Minibinder design against a Brachyspira hampsonii HicB family protein

A valine on an exposed strand marks the middle of this site on the HicB family protein from Brachyspira hampsonii, offering a partner both backbone hydrogen bonds and a nonpolar side chain. A partly aromatic sheet surface lies to one side of it and a helix to the other. All structures and binding outcomes here are computed, and none is an experimental measurement.

Target sequence: MKKSLETFVVNIYKFKSGYNAVFYDFDGCVSSGKTLEETANNAKIALQMHIDGMLEDGDKIPKASSLEKIIKETEDTKPDIRMLIEVKVSRERKKRIDITLDENLINMIDNISSNRSEFINLATRDYIQNHYK

Starting minibinder, 93 residues: SKKKLSKEELEDLEEKLFKRGMKVLRKANGEDDDDDGGVFSFRPSKISPSNVKKVVEELLEFVENPEAVEIIKKNPQFKFLRTIIDLYKKMKQ

Structure prediction before any mutation:
């Protein structure tokens, strides 16, 4: 399992009540906050969520655009601040499958987890690691 | 009536549009009853056609406003809304 640190540009716009942040390379990855620091932290969280969701869906992660390209392409609507946000990227894919489980197991999973698929993934990895070395 | 908005009025419109867009898309994305948190992640390729229609209908007051349309068209911070509007237009063909 390999994760890499990748860096993407976020453009931040200042308003009366706070800041809005948008990632050039990720359509729909946006964030906001009352302070610049809060907004940057929220942007990192949003980016990580966006990438994780893309990987879950089997989508390709876009190649980071250079800062020079982004500056040129947003010159007419220049943001107040540009930042480089570093996030961990796992390029492993998830595949949708259909399975049948004991109803009692499903109920037990649902009682202790808010994400059935994540629980099953973690439990399966743990079992394999402990029984098949 | 074609009034030209002041700088302050444009900034207020932009701020309102961004907040409304996040709220509507968060709801369409199946987000819980969470507050207006500062974090949002939406993937245009995963939105159903019925949700595209709902989002545009919730934004109708802005889509019919020439000033808001110009903002959505030109300002990169609203690309996420422009993408949804473009999907809606394709669906109407």
């Amino acid at each position: 399992m390999k994760k890499s640190l990748e860096t993407f540009v976020v453009n931040i716009y200042k308003f009366k009540s706070g800041y809005n942040a948008v990632f050039y390379d990720f359509d729909g990855c946006v964030s906001s906050g009352k302070t610049l620091e809060e907004t940057a932290n929220n942007a990192k969280i949003a980016l990580q969520m966006h990438i994780d969701g893309m990987l879950e869906d089997g989508d390709k992660i876009p190649k980071a655009s250079s800062l020079e390209k982004i500056i040129k392409e947003t010159e007419d609507t220049k943001p107040d601040i540009r930042m480089l946000i570093e996030v961990k990227v796992s390029r492993e894919r998830k595949k949708r499958i259909d399975i049948t489980l004991d109803e009692n197991l499903i109920n037990m999973i649902d009682n202790i987890s808010s994400n059935r698929s994540e629980f099953i993934n973690l439990a399966t990895r743990d079992y394999i690691q402990n029984h098949y070395k | 009536s074609k009034k030209k908005l002041s700088k302050e009025e444009l900034e207020d419109l932009e701020e309102k549009l961004f907040k409304r867009g996040m709220k509507v898309l968060r709801k369409a994305n199946g987000e819980d009853d969470d507050d207006d948190g500062g974090v949002f992640s939406f993937r245009p390729s995963k939105i159903s056609p019925s949700n595209v229609k709902k989002v545009v209908e919730e934004l109708l007051e802005f889509v019919e406003n020439p000033e808001a349309v110009e903002i959505i068209k030109k300002n990169p911070q609203f690309k996420f809304l422009r993408t949804i509007i473009d999907l809606y237009k394709k669906m109407k063909q």

The binder pairs a short strand and its flanking residues, G38 to F42, with the backbone of target G28, V30 and S32. Its first helix and the loop around Q77 cover the target's sheet, while its R43 reaches along the target's helix. Each round mutates the baseline, meaning the best design so far, and mutations always refer to the binder.

Round 1 combines E8I, F18L, F40E and P76A. In the first helix, E8 forms a salt bridge with target K16 and F18 rests on target N20, V22 and V30. Strand residue F40 lies against target V30, and loop residue P76 against target T77. The variant is a far poorer predicted binder. The salt bridge disappears, L18 meets target F15 and N20, E40 keeps only its backbone bond, and A76 makes glancing contact. Stripping aromatic cover from target V30 is a plausible cause, though the mutations cannot be separated.

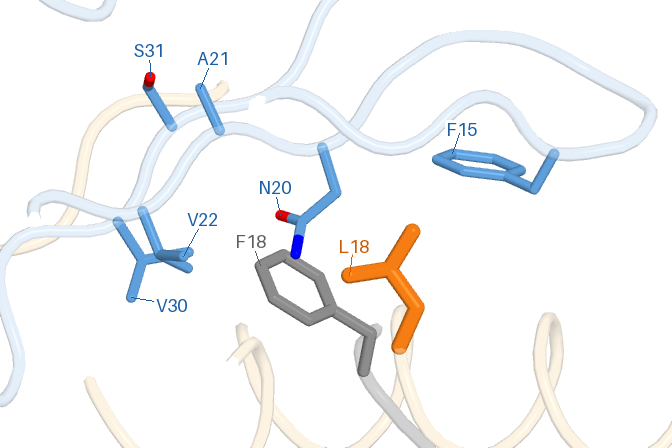
F18L near target F15, N20, V22 and V30, with the old side chain gray, the new one orange and target residues blue. Only one of the repeated predictions is pictured each time, with dashes for its possible hydrogen bonds; some don't hold up in repeat predictions, and the text doesn't count them.

Round 2 makes E8Q alone, removing the charge that pairs with target K16. By the score, binding is about the same, and the baseline stays. Q8 only grazes the lysine, which suggests that this salt bridge is dispensable and that its loss was not the main problem in round 1.

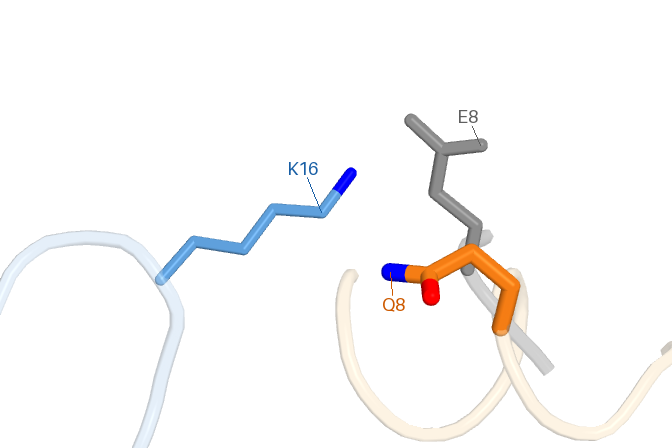
E8Q beside target K16.

Round 3 changes two loop neighbors with P76E and Q77L. The proline touches target T77, while the glutamine lies on target Y13, F15 and V22 and hydrogen bonds to N20. The pair is computed to be favorable and enters the baseline. E76 now rests against target Y24 and T74. L77 keeps the glutamine's partners, trading the hydrogen bond for simple packing. Leucine probably suits this largely nonpolar patch, but either mutation could supply the gain.

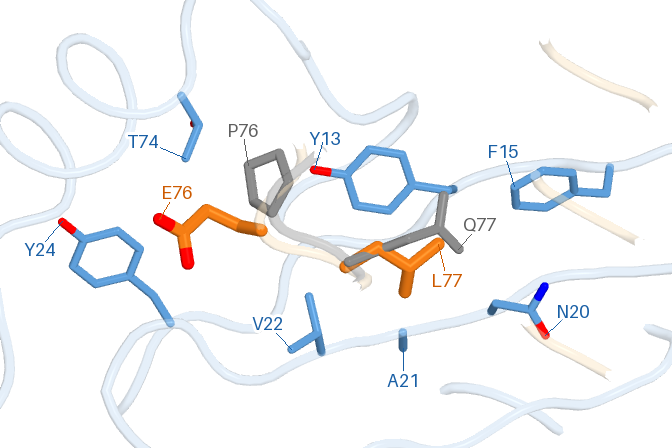
Q77L and P76E with target Y13, F15, N20, V22, Y24 and T74.

Round 4 pairs F18L with V39H. Here F18 touches target N20 and V30, and V39 points from the strand toward N42, I45 and A46 on the target's helix. By the model, this design is much less likely to bind. L18 again gives up target V30 for F15, and H39 keeps the valine's partners while adding target M49. The leucine may cover the sheet less well, or the bulkier, polar histidine may fit poorly against the helix despite its longer reach.

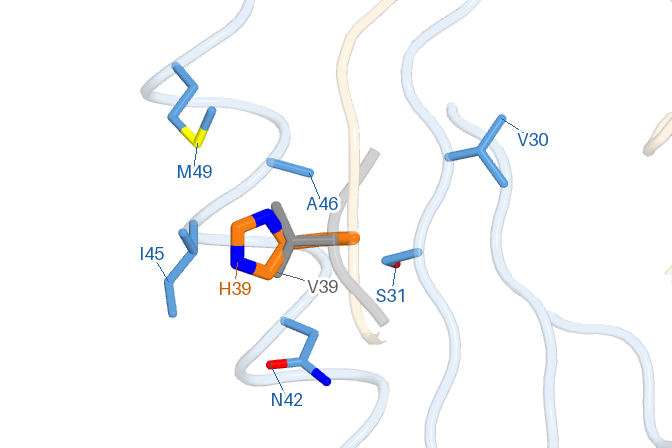
V39H facing target N42, I45, A46 and M49.

Round 5 tests F40Y, at the strand residue that meets target V30 through both backbone and side chain. The result is a better predicted binder, and Y40 is carried forward. The tyrosine preserves both interactions and also lies against target S31. Since the mutation stands alone, the gain belongs to it. The likely benefit is a slightly longer aromatic side chain covering more of the target's strand, as no hydrogen bond from its hydroxyl to the target is evident.

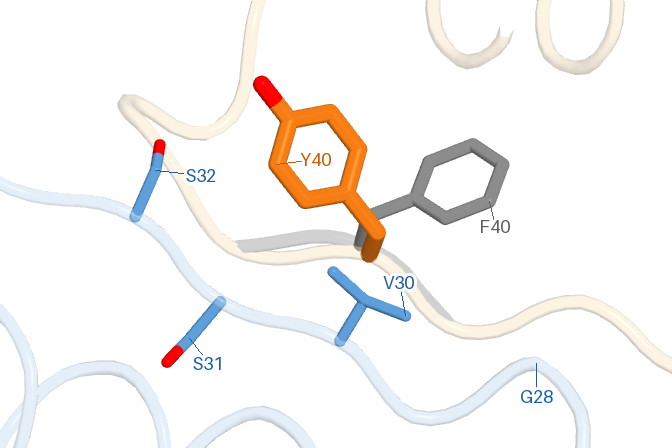
F40Y alongside target G28, V30, S31 and S32.

Round 6 introduces Y40N and R43K. Y40 covers target V30 and S31. R43, in the following loop, lies along target H50 and M54 and forms salt bridges with D57 and D59. Together the mutations are expected to hurt badly. N40 retains just the backbone bond, and K43 just the salt bridges. With strand pairing and charge both preserved, lost side-chain packing is the likely explanation.

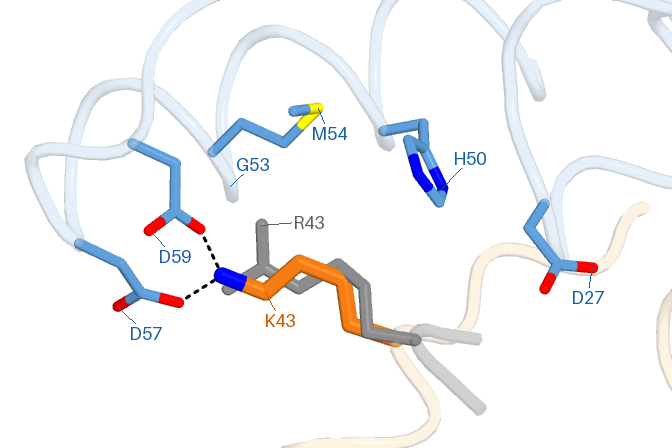
R43K near target H50, M54, D57 and D59.

Round 7 alters the loops with F42D, P44M, N75Y and L77Y. F42 bonds to the backbone of target G28, P44 touches target D27 and G28, and N75 touches target Y13 and T77. L77 sits among target Y13, F15, N20, A21 and V22. This variant is far inferior by the score. D42 keeps the backbone bond, M44 moves to target M49, and Y75 lies on target Y13 and F15, but Y77 reaches only F15. Tyrosine may be too large for the leucine's place, although the other mutations could also contribute.

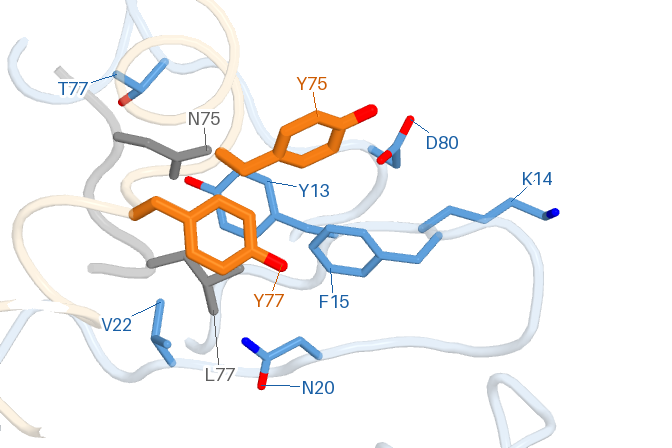
L77Y and N75Y with target Y13, F15, N20, V22 and T77.

Round 8 uses Y40I and L77I, replacing the ring over target V30 and S31 and the leucine in the patch around target V22. The combination is computed to be strongly unfavorable. I40 loses target S31, and I77 loses target N20 and A21. Both new residues are hydrophobic, so shape seems to matter: isoleucine branches close to the backbone and may not reach the same surfaces.

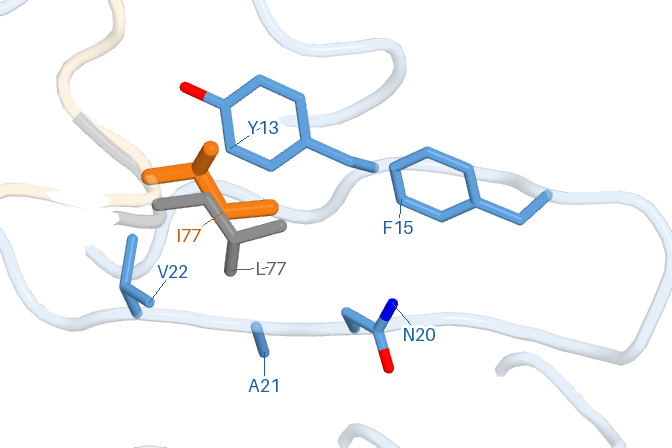
L77I against target Y13, F15, N20, A21 and V22.

Round 9 brings in E8R and Y40K, where E8 pairs with target K16 and Y40 covers target V30 and S31. A much poorer predicted binder results. R8 has no lasting contact, and K40 holds target V30 but not S31. Lysine is probably a weak substitute for a broad ring. Arginine may also be repelled by target K16, an effect the neutral glutamine of round 2 would have escaped.

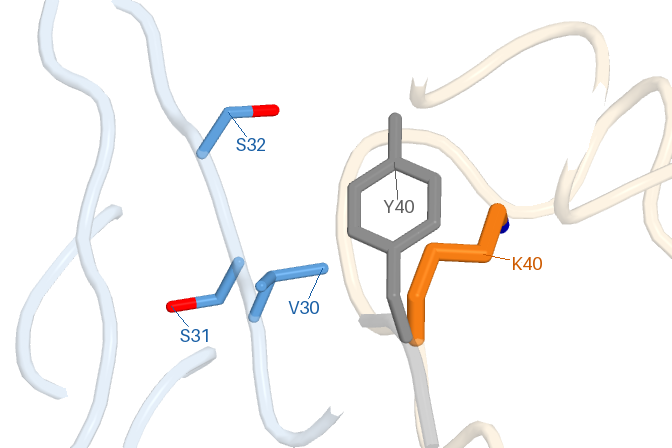
Y40K beside target V30, S31 and S32.

Round 10 combines E15L, S41R, P44G and F80Y. E15 in the first helix touches target F15 and hydrogen bonds to S17, and strand residue S41 hydrogen bonds to target H50. P44 and F80, the latter in the fourth helix, both contact target D27. The model makes this design far less likely to bind and cannot place it reliably on the target, so its contacts cannot be interpreted. Lost hydrogen bonds, crowding by arginine and a looser loop are all possible causes.

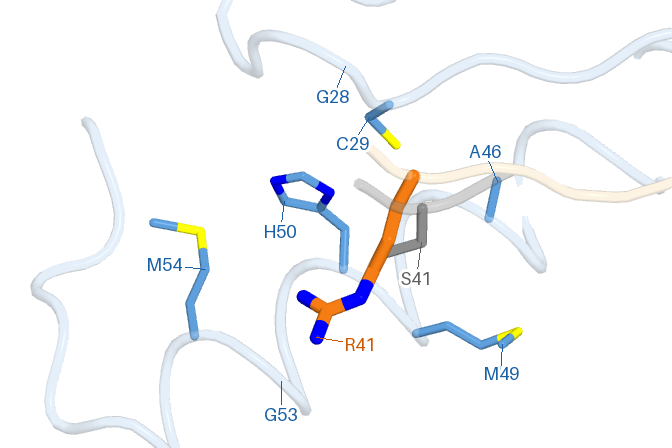
S41R with target A46, M49, H50, G53 and M54.

Round 11 makes G38Q, R43S, P44R and L77Q. G38 pairs with the backbone of target S32, R43 spans target H50, M54, D57 and D59, P44 touches target D27 and G28, and L77 fills the patch around target V22. The set is expected to hurt greatly. Q38 adds a hydrogen bond to target N42 and Q77 regains the one to target N20, but S43 only brushes target D57 and R44 finds no stable partner. The new polar contacts apparently fail to make up for the arginine and leucine they accompany out of the interface.

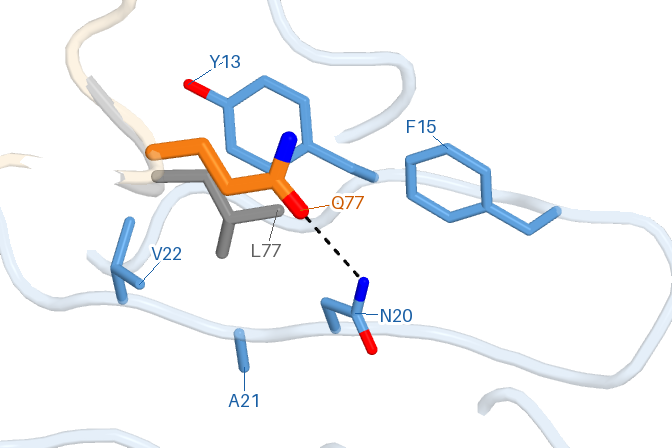
L77Q among target Y13, F15, N20, A21 and V22.

Round 12 tries D33P, G37S, K74Q and K89E. Loop residue G37 has a backbone hydrogen bond to target N42, and K74 in the third helix has one to target T77. D33 in a loop and K89 in the fourth helix have no persistent target contact. The variant is superior by the score, and all four mutations join the baseline. Their own contacts are unchanged, while elsewhere binder F80 settles onto target D27 and G28 as P44 leaves them. The contacts do not clearly explain the gain, though proline might help by stiffening the loop before the strand.

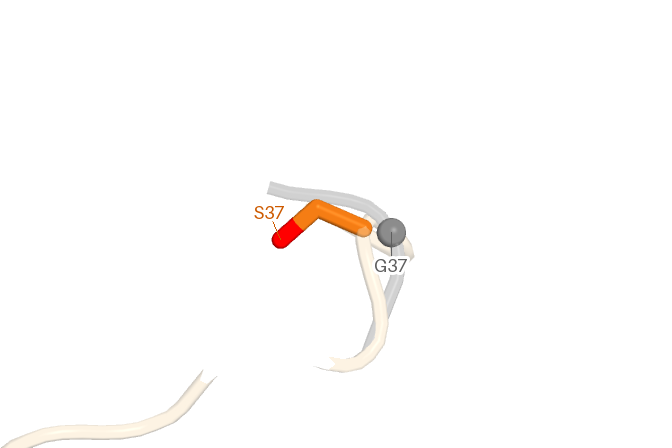
G37S, with no target residue close enough to be drawn.

Round 13 applies K46E and L77K. Loop residue K46 forms a salt bridge with target D57, and L77 still occupies the patch around target V22. The outcome is computed to be highly unfavorable. E46 loses its partner, and K77 keeps only target Y13. Both changes look chemically mismatched, with an acid near the target's acidic residues and a charge on a mostly nonpolar surface.

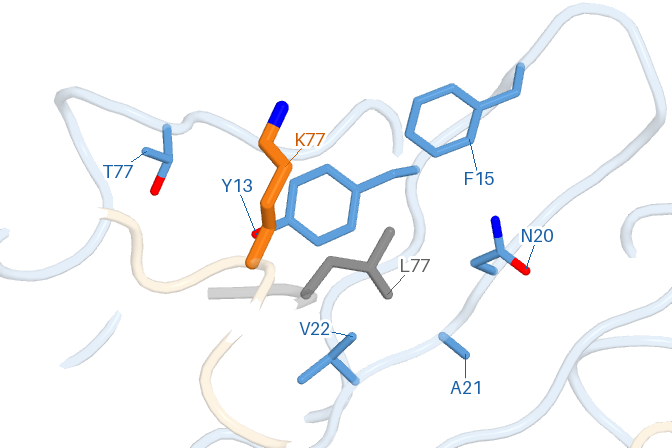
L77K near target Y13, F15, N20, A21 and V22.

Round 14 couples K19N with P44L. K19 in the first helix hydrogen bonds to target S17, while P44 now has no regular target contact. Predicted binding is essentially unchanged, and neither mutation is kept. Neither new residue engages the target, so the lysine's hydrogen bond appears to contribute little.

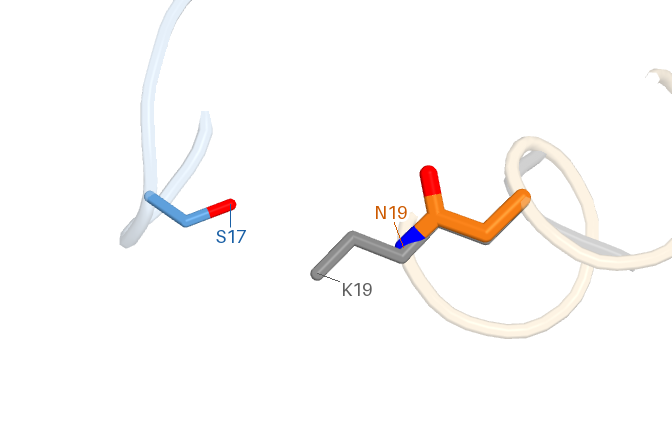
K19N beside target S17.

Round 15 isolates P44L, at the same unengaged proline. It is expected neither to help nor to hurt, and the baseline stands. The leucine also stays free of the target. This makes it unlikely that round 14 concealed large opposing effects.

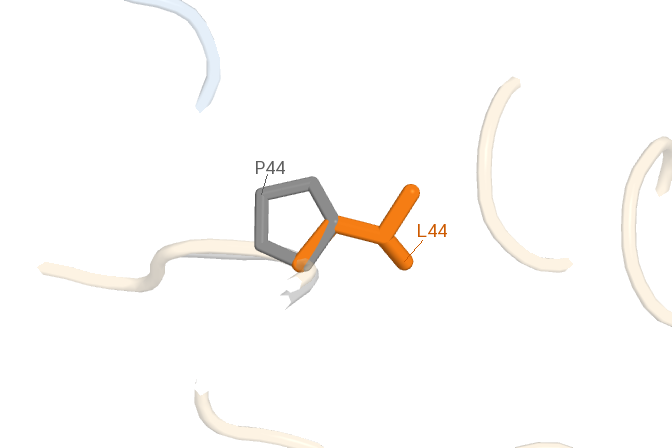
P44L, with no target residue near enough to appear.

Round 16 makes R43H and L77M. R43 runs along target H50, G53 and M54 to pair with D57 and D59, and L77 contacts target Y13, F15, N20, A21 and V22. The design is a poorer predicted binder. H43 touches only target H50, and M77 only target Y13 and F15. Histidine probably lacks the reach and charge of arginine, while flexible methionine may fill the patch less snugly than leucine.

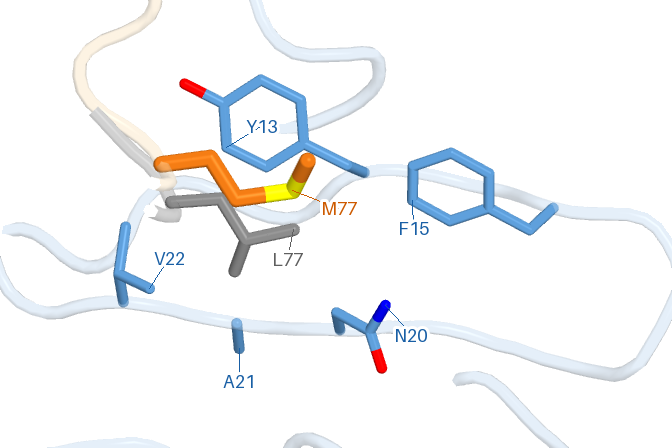
L77M against target Y13, F15, N20, A21 and V22.

The best design overall comes from round 12 and is a far better predicted binder than the start, with a confidently modelled interface. It carries D33P, G37S, F40Y, K74Q, P76E, Q77L and K89E.

Final sequence: SKKKLSKEELEDLEEKLFKRGMKVLRKANGEDPDDDSGVYSFRPSKISPSNVKKVVEELLEFVENPEAVEIIKQNELFKFLRTIIDLYEKMKQ

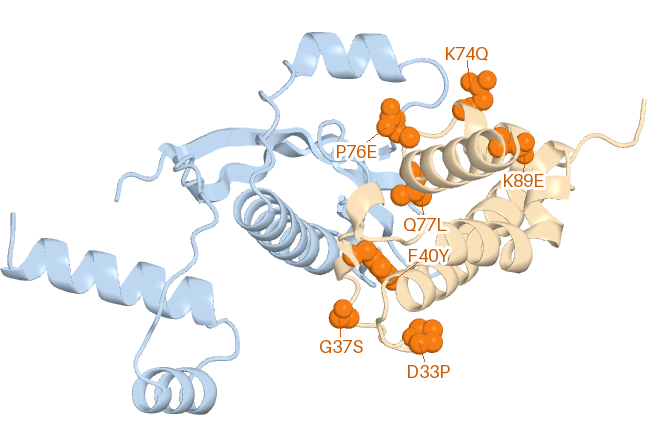
The final complex, with the target pale blue, the binder pale orange and side chains that differ from the start as orange spheres.

The predictions favor a binder that pairs a strand with target G28, V30 and S32 and covers that pairing with an aromatic side chain. Tyrosine at binder position 40 is the best supported choice, since its gain is seen in isolation. They also favor leucine at 77 for the patch formed by target Y13, F15, N20, A21 and V22, and arginine at 43 to lie along the target's helix and reach D57 and D59. Phenylalanine at 18, a compact nonpolar residue at 39, hydrogen bonding residues at 15 and 41, and a positive charge at 46 look worth keeping. The evidence for every position here except 40 comes only from combined mutations.

Binder positions 8, 19 and 44 tolerate glutamine, asparagine and leucine, respectively. The predictions disfavor designs that remove the ring at 40, shorten the arginine at 43, put an acid beside target D57, or replace the leucine at 77 with a polar, charged or differently shaped side chain.